# Fitting an antibody to a charged face of a Halosegnis metal-binding protein

Arginines, lysines and acidic side chains crowded this site on a metal-binding protein from Halosegnis, with a few hydrophobic residues among them. An antibody Fv approaching its helices and loops had to bury surface while compensating polar groups for the water they lost. All structures and binding effects here were computed, and none was measured.

Target sequence: MRKQELLHVHALLAAVEQFCETTLDTEVDTETYERLRVRPNSIHASKRSHEDAVFALARALDESVTEPSASESVESTTELTAD

Starting binder: VH: QVQLPESGPRLVKPSETLSLTCSVSGEPISSEDYSWTWIRQHPGKGLEWIGNIFDDGETFYSPSLKTRLTISIDTSKNQFYLRLNSATAADTAVYYCARERIPSLEQLNAIYGMSVWGQGTTVTVSS VL: DIVMTQSPLSLPVTPGEPASISCRSSQSLEDKYGNVDLDWYLQKPGQSPQLLIYLLSNRASGVPDRFSGSGSGTYFTLKISRVEAEDVGVYYCMQSSGLPWTFGQGTKVEIK

Folding the sequences together gives this model.
Amino acid sequence: MRKQELLHVHALLAAVEQFCETTLDTEVDTETYERLRVRPNSIHASKRSHEDAVFALARALDESVTEPSASESVESTTELTAD
Amino acid sequence: QVQLPESGPRLVKPSETLSLTCSVSGEPISSEDYSWTWIRQHPGKGLEWIGNIFDDGETFYSPSLKTRLTISIDTSKNQFYLRLNSATAADTAVYYCARERIPSLEQLNAIYGMSVWGQGTTVTVSS
Amino acid sequence: DIVMTQSPLSLPVTPGEPASISCRSSQSLEDKYGNVDLDWYLQKPGQSPQLLIYLLSNRASGVPDRFSGSGSGTYFTLKISRVEAEDVGVYYCMQSSGLPWTFGQGTKVEIK
Repeated sequence: MRKQELLHVHALLAAVEQFCETTLDTEVDTETYERLRVRPNSIHASKRSHEDAVFALARALDESVTEPSASESVESTTELTAD
Repeated sequence: QVQLPESGPRLVKPSETLSLTCSVSGEPISSEDYSWTWIRQHPGKGLEWIGNIFDDGETFYSPSLKTRLTISIDTSKNQFYLRLNSATAADTAVYYCARERIPSLEQLNAIYGMSVWGQGTTVTVSS
Repeated sequence: DIVMTQSPLSLPVTPGEPASISCRSSQSLEDKYGNVDLDWYLQKPGQSPQLLIYLLSNRASGVPDRFSGSGSGTYFTLKISRVEAEDVGVYYCMQSSGLPWTFGQGTKVEIK
């Protein structure tokens, strides 16, 4: 994937994360994404850094959607920490 | 021990090309966990970032220098290079190379930043 | 360019006493998650710069716990809880939030 296309995917996933939290009131565990310290506008970051960030966001979003609708109260830890 | 000695001509004439080599020892330069950086320090002044390069050849340059600047990497020689065309007296400085650790999914808890520096080499641009 | 402004530029200190250096950026270095791309470097007399603090508050390997970094937004502080003679040199803050990466002008710490 070209870097420019990757940056668009990164920006899209960041927007989806924001939509989940603000509109759907769904908690997304973004700890791994935060620690990578790469954002869609990080022009100084390598293509590989943006790939890692995209993977971290995609995984966080996937886990927030695949948990039972009790994501607001669940104690299950079989995969990741509850929201 | 990782070391980053800088080398190249110490005297460069105006309008000629300033060329420096950073030789990396103690680890392979081909690691995707690092970026390789040039920094300079003008006489009696502070530090100025010049640019950096990744193992795949991707570069980021200071906007004020980018029209004259090329940074390149040779993973087979374990070296990276600085080339600054059309040198002027304003390019007189001590030049450092440095290694920066970048975050990755594999090691989120590493020490980041420019933790390894060369000893510096003075380049004078004068006729 | 993000301008980094250090204060003071010269800091005479007495060994055993605390010291504090401030660094101000011309725009916020903080992302929406509270992360700050700010490092501190020390250049001892006759030496290359060395990393002291990375990502606002994390000490680099071998850096004594008397050094601490803090701050938010556009204002950042490096503190030395008890200055020792080996702490003399020029301290630089640096931001890596935007290109070009920029340093403060340096704070020269010396024993009075």

H: and L: mark the binder's heavy and light chains, each numbered sequentially, and unprefixed residues belong to the target. Each mutant was compared with the parent, the best design up to that point.

## H:D56P, H:E58A and H:L105M

H:D56P, H:E58A and H:L105M together were a large predicted regression. In the parent's CDR-H2, H:Asp56 had no steady contact and H:Glu58 formed a salt bridge with Lys3. In CDR-H3, H:Leu105 lay against Leu36, Asp52 and Phe55. The mutant had no reliable pose, leaving the cause unresolved.

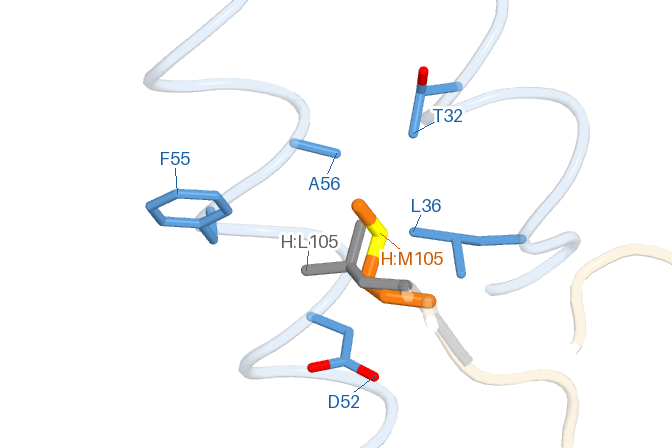
H:L105M near Leu36, Asp52 and Phe55, with the old side chain gray, the new one orange and target residues blue. Throughout, dashed lines are the polar contacts of just the one model drawn; the description keeps to bonds found in a majority of the models.

## H:D55G and H:I102K

H:D55G and H:I102K yielded a binder predicted to be about equivalent to the parent, which was kept. Neither H:Asp55 nor its glycine replacement engaged the target steadily. H:Ile102 in CDR-H3 had only grazed Ser49, and lysine found no lasting partner.

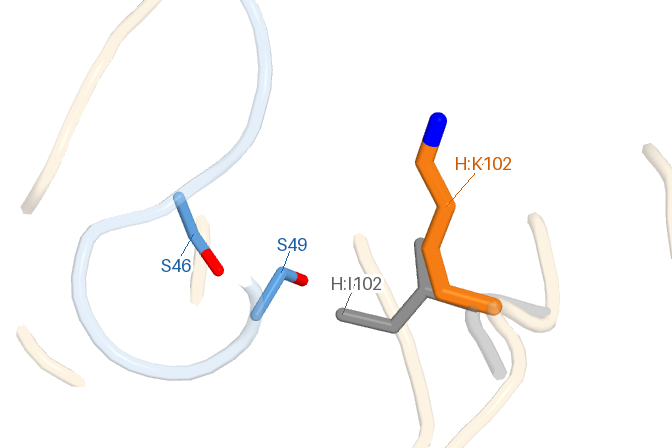
H:I102K beside Ser46 and Ser49.

## H:I102E

According to the prediction, H:I102E made the binder far better at holding the target. Where isoleucine had brushed Ser49, glutamate rested against Ser46 and hydrogen-bonded to its backbone. H:Asp33 also gained a salt bridge with Arg48. A carboxylate can accept a backbone hydrogen bond, which neither isoleucine nor lysine side chains can, and that plausibly explained the gain. This mutant became the parent.

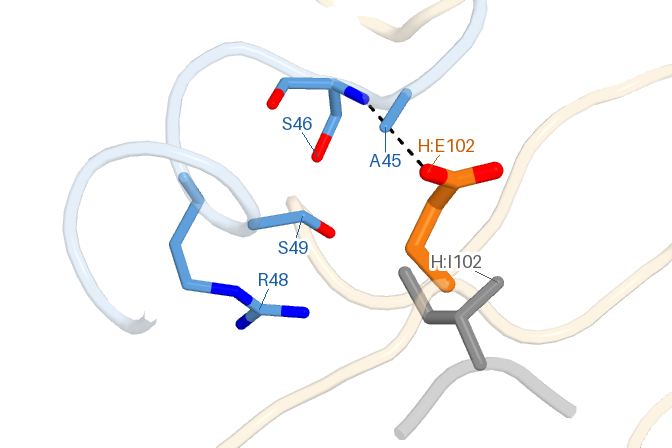
H:I102E near Ala45, Ser46, Arg48 and Ser49.

## H:F54Y and H:L105F

H:F54Y with H:L105F was a steep computed step backward. At H:54 in CDR-H2, tyrosine kept phenylalanine's contacts with Ala45 and Ser46 and added a hydrogen bond to the His44 backbone. H:Phe105 reached Thr32 but lost leucine's backbone hydrogen bond to Asp52. The ring may have fitted awkwardly, though neither swap was isolated.

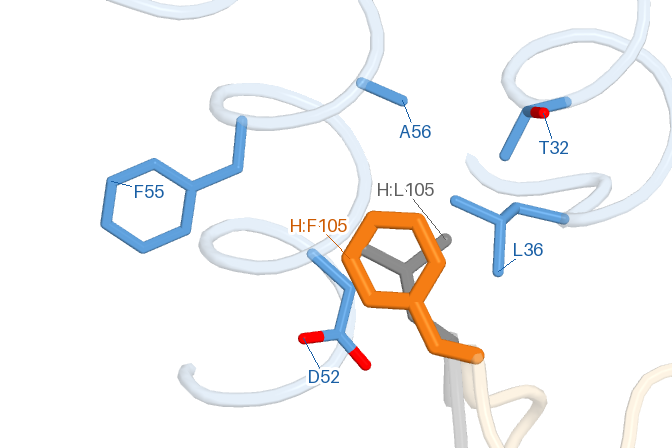
H:L105F among Thr32, Leu36, Asp52 and Phe55.

## H:L105T

H:L105T gave a binder with about the parent's predicted affinity and was not carried forward. Threonine gave up Phe55 but touched Thr32, stayed against Leu36 and Asp52, and supplemented the backbone bond with another hydrogen bond to Asp52. Polar bonding apparently offset the lost hydrophobic contact.

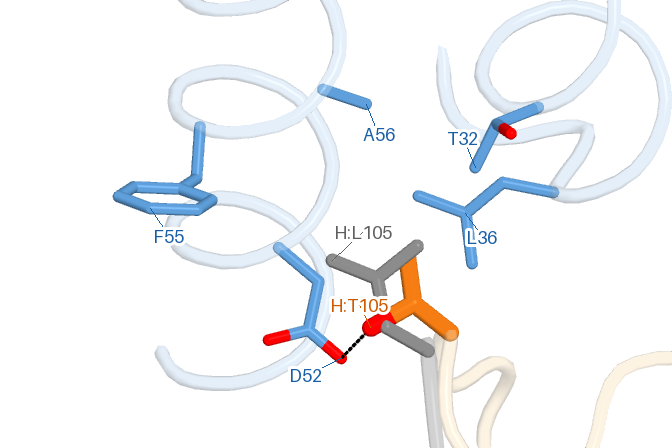
H:L105T near Leu36, Asp52 and Phe55.

## H:F60E

In the prediction, H:F60E weakened the binder's hold. H:Phe60 in CDR-H2 had covered Ile43 and His44, whereas glutamate left them for a salt bridge with Lys3. The ion pair probably could not repay the loss of contact with that loop.

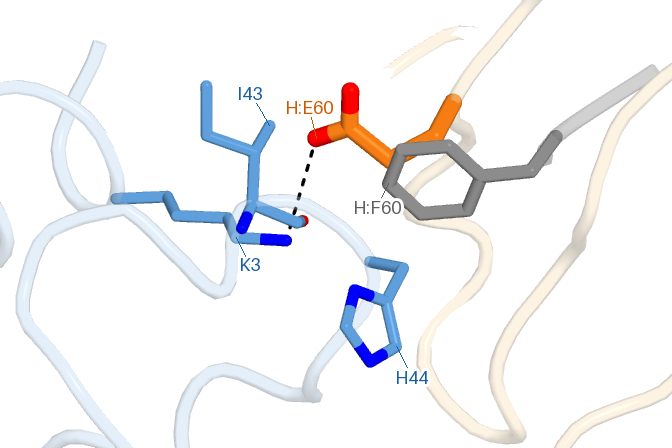
H:F60E with Lys3, Ile43 and His44.

## H:F60N, H:L108D and L:Y33D

H:F60N, H:L108D and L:Y33D amounted to a major predicted setback. H:Asn60 lost Ile43 but hydrogen-bonded to the His44 backbone. H:Asp108 traded leucine's packing on Arg35 and Leu36 for a salt bridge with Arg35. In CDR-L1, L:Asp33 paired with Arg39 but sat near the like-charged Glu34, both of which tyrosine had rested against. H:Glu102 also let go of Ser46. Repulsion and lost packing could both have contributed.

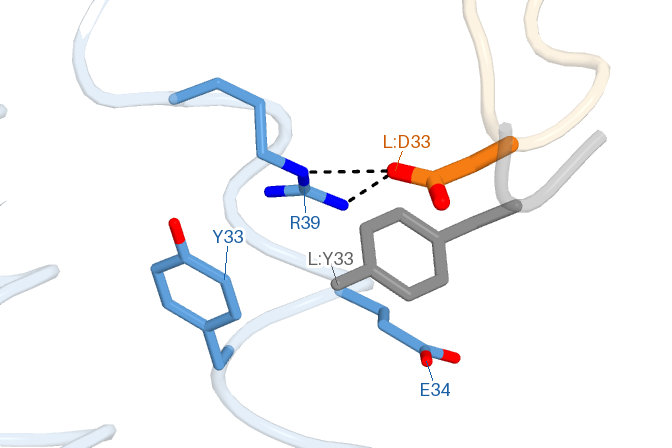
L:Y33D beside the target's Tyr33, Glu34 and Arg39.

## H:S104Y

H:S104Y produced a much looser binder in the model. The small CDR-H3 serine had only skimmed Leu36, Arg48 and Asp52. Tyrosine instead met Arg37, Val38, Ser42, His44 and Ala45 in a shifted pose, while H:Phe54 lost Ala45 and Ser46. The original arrangement likely had no room for the ring.

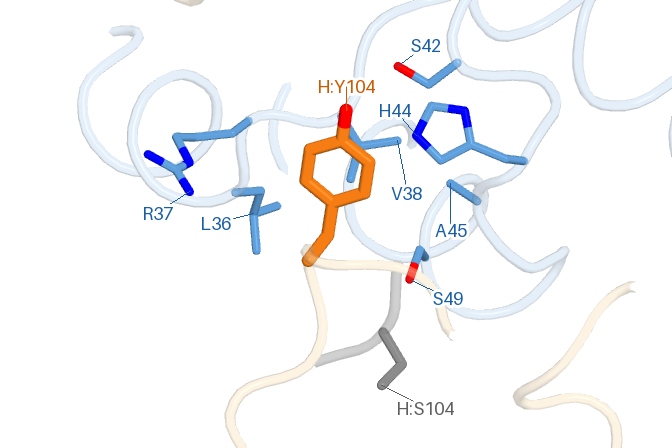
H:S104Y near Arg37, Val38, His44 and Ala45, with the old binder laid onto the new pose.

## L:D31G, L:Y33V and L:S96F

L:D31G, L:Y33V and L:S96F were predicted to leave the binder far worse at holding the target. They removed L:Asp31's salt bridge with Arg39, took away the ring lying on Glu34 and Arg39, and added bulk in CDR-L3 beside His44. No dependable pose emerged to separate these effects.

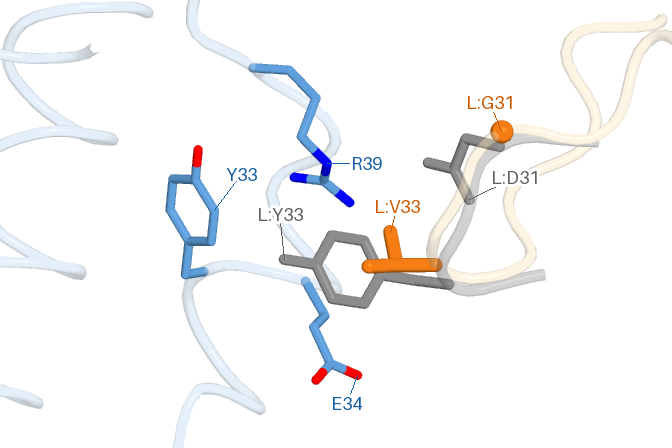
L:Y33V and L:D31G near Glu34 and Arg39, with the mutant laid onto the earlier design's pose.

## L:N35H and L:W101F

L:N35H with L:W101F was a predicted improvement. In CDR-L1, histidine retained asparagine's bond to the Glu34 backbone and its packing on Arg37, while adding packing on Glu34 and hydrogen bonds to Arg37 and Arg39. In CDR-L3, phenylalanine settled against His44, where tryptophan had made no steady contact, and L:Ser96 gained a backbone hydrogen bond to His44. Either swap could have helped, and both entered the parent.

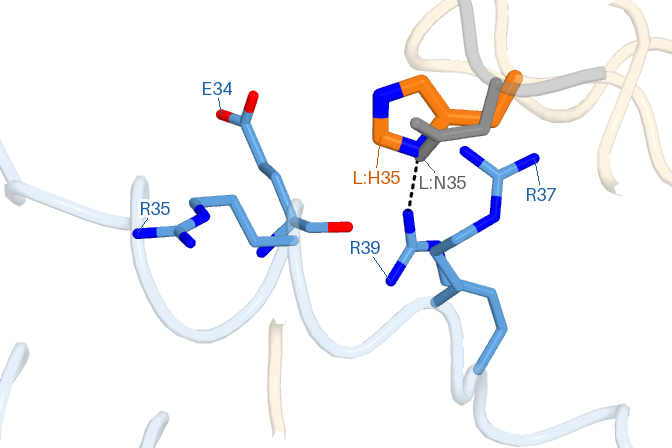
L:N35H among Glu34, Arg35, Arg37 and Arg39.

## L:D31Q

L:D31Q yielded computed binding on a par with the parent, which stayed. Glutamine replaced the Arg39 salt bridge with a hydrogen bond, and L:His35 and L:Val36 lost their hydrogen bonds to Arg37. A neutral polar partner seemed sufficient for Arg39.

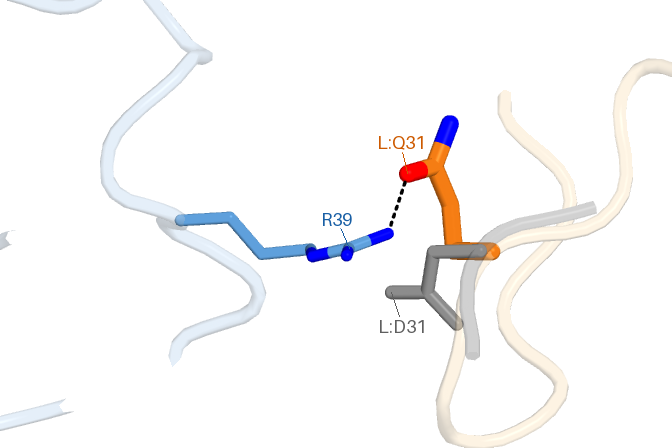
L:D31Q beside Arg39.

## L:S96D

By the prediction, L:S96D left the binder's hold essentially unchanged, and it was not kept. Aspartate preserved serine's hydrogen bond to His44, although L:His35 lost its bond to Arg37. The His44 bond came from the binder's backbone, which may explain the tolerance.

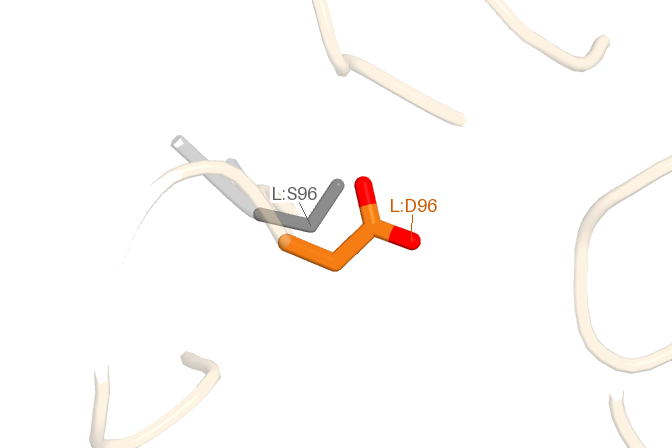
L:S96D, with no target residue close enough to be drawn.

## H:F60N

H:F60N alone made no appreciable predicted difference, so phenylalanine remained. Asparagine lost Ile43 but stayed against His44 and bonded to its backbone. Unlike glutamate, it kept hold of this loop, suggesting that the contact mattered more than aromatic character.

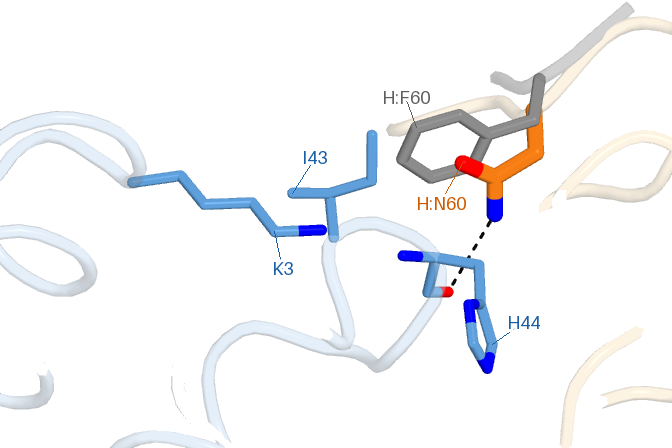
H:F60N near Ile43 and His44.

## H:E32D, H:L105F and H:N109F

H:E32D, H:L105F and H:N109F gave a looser modelled binder. In CDR-H1, H:Asp32 kept glutamate's contacts with Arg48 and added a salt bridge. H:Phe105 left Leu36 and reached Thr32 and Arg59, while H:Phe109 exchanged asparagine's hydrogen bond to Arg35 for packing. L:Val36 and L:Asp37 lost their bonds to Arg37, perhaps because the added CDR-H3 bulk disturbed the fit.

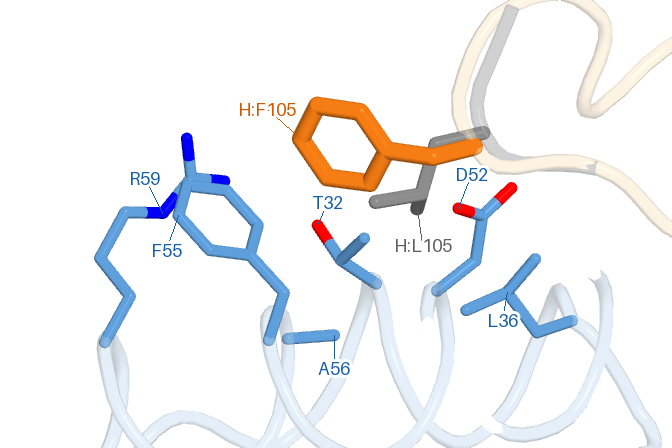
H:L105F near Thr32, Leu36, Phe55 and Arg59.

## H:F54L, H:N109D and L:H35Y

The prediction had H:F54L, H:N109D and L:H35Y strengthening the binder's hold. H:Leu54 lay against Ser46 as phenylalanine had. H:Asp109 turned the hydrogen bond with Arg35 into a salt bridge. L:Tyr35 gave up histidine's hydrogen bonds but lay across Glu34, Arg35 and Arg37. Charge pairing and broader packing were both plausible contributors, and all three swaps passed into the parent.

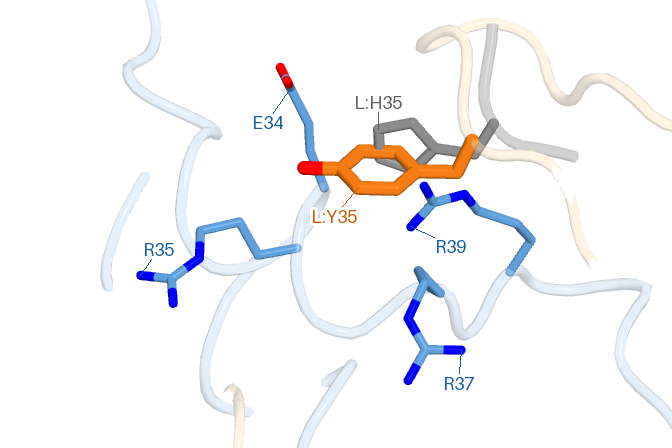
L:H35Y among Glu34, Arg35, Arg37 and Arg39.

## H:L108S and L:S96T

H:L108S with L:S96T was a predicted regression. L:Thr96 made a backbone hydrogen bond to His44, which serine only grazed in this parent. H:Ser108 lost leucine's packing on Arg35 and Leu36, and the neighboring H:Asp109 salt bridge vanished. The leucine may have helped position Arg35, though its swap was not tested alone.

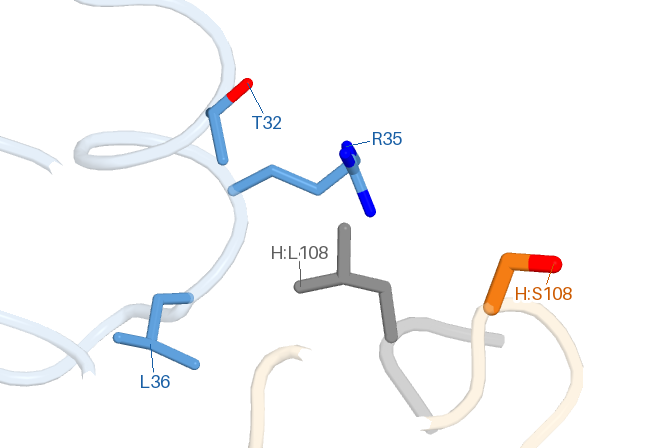
H:L108S near Thr32, Arg35 and Leu36.

## H:Y112E, L:Y33K and L:Y35T

H:Y112E, L:Y33K and L:Y35T yielded weaker predicted binding. H:Glu112 formed a salt bridge with Arg37, which tyrosine had hardly reached. L:Lys33 left the target's Tyr33 and Arg39 to pair with Glu17 and Glu21. L:Thr35 hydrogen-bonded to Arg39 but abandoned the packing on Glu34, Arg35 and Arg37. The new polar contacts apparently could not replace the rings.

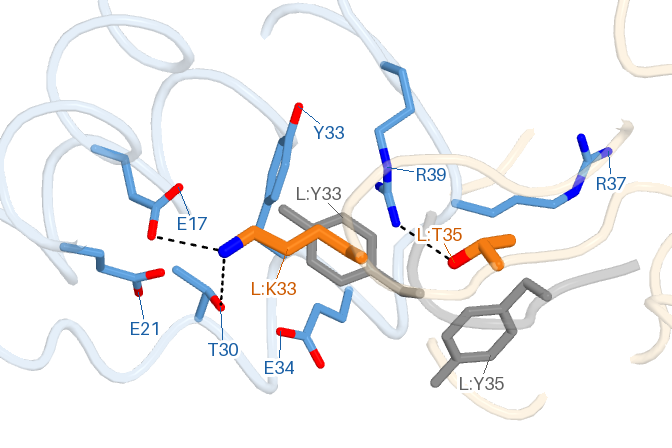
L:Y33K and L:Y35T near Glu17, Glu21, Glu34, Arg37 and Arg39.

## The final design

The best design carried H:F54L, H:I102E, H:N109D, L:N35Y and L:W101F. It was predicted to bind far better than the start, with a confidently modelled interface.

Final binder: VH: QVQLPESGPRLVKPSETLSLTCSVSGEPISSEDYSWTWIRQHPGKGLEWIGNILDDGETFYSPSLKTRLTISIDTSKNQFYLRLNSATAADTAVYYCAREREPSLEQLDAIYGMSVWGQGTTVTVSS VL: DIVMTQSPLSLPVTPGEPASISCRSSQSLEDKYGYVDLDWYLQKPGQSPQLLIYLLSNRASGVPDRFSGSGSGTYFTLKISRVEAEDVGVYYCMQSSGLPFTFGQGTKVEIK

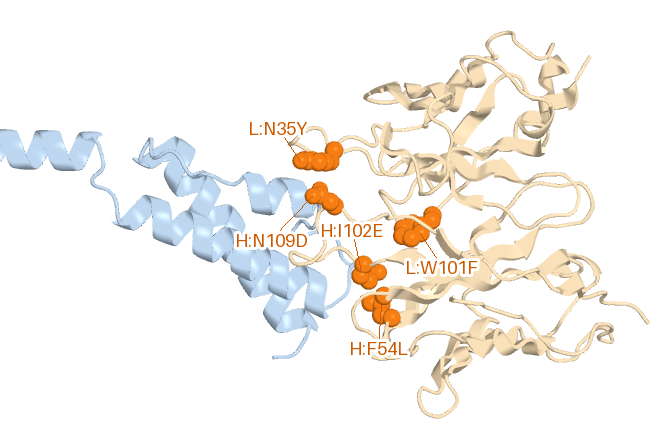
The final complex, with the target pale blue, the binder pale orange and side chains that differ from the start as orange spheres.

## What this target wants

The predictions favored acidic partners at particular positions, surrounded by close packing. Glutamate at H:102, bonded to the Ser46 backbone, had the clearest support. Acids at H:33, H:58, H:109, L:31 and L:37 met Arg48, Lys3, Arg35, Arg39 and Arg37 respectively, though glutamine also served at L:31.

For packing, the favored design placed leucines at H:105 and H:108 against Leu36, tyrosines at L:33 and L:35 over Glu34 and the nearby arginines, and phenylalanines at H:60 and L:101 on His44. Threonine at H:105 and asparagine at H:60 were tolerated, each supplying a hydrogen bond.

The predictions disfavored a bulky ring at H:104 and glutamate at H:60. On the weaker evidence of combined swaps, they also argued against phenylalanine at H:105 and against replacing H:Leu108 or L:Tyr33. Even on this charged surface, mutants that bought a salt bridge at the expense of established packing were predicted to bind less well.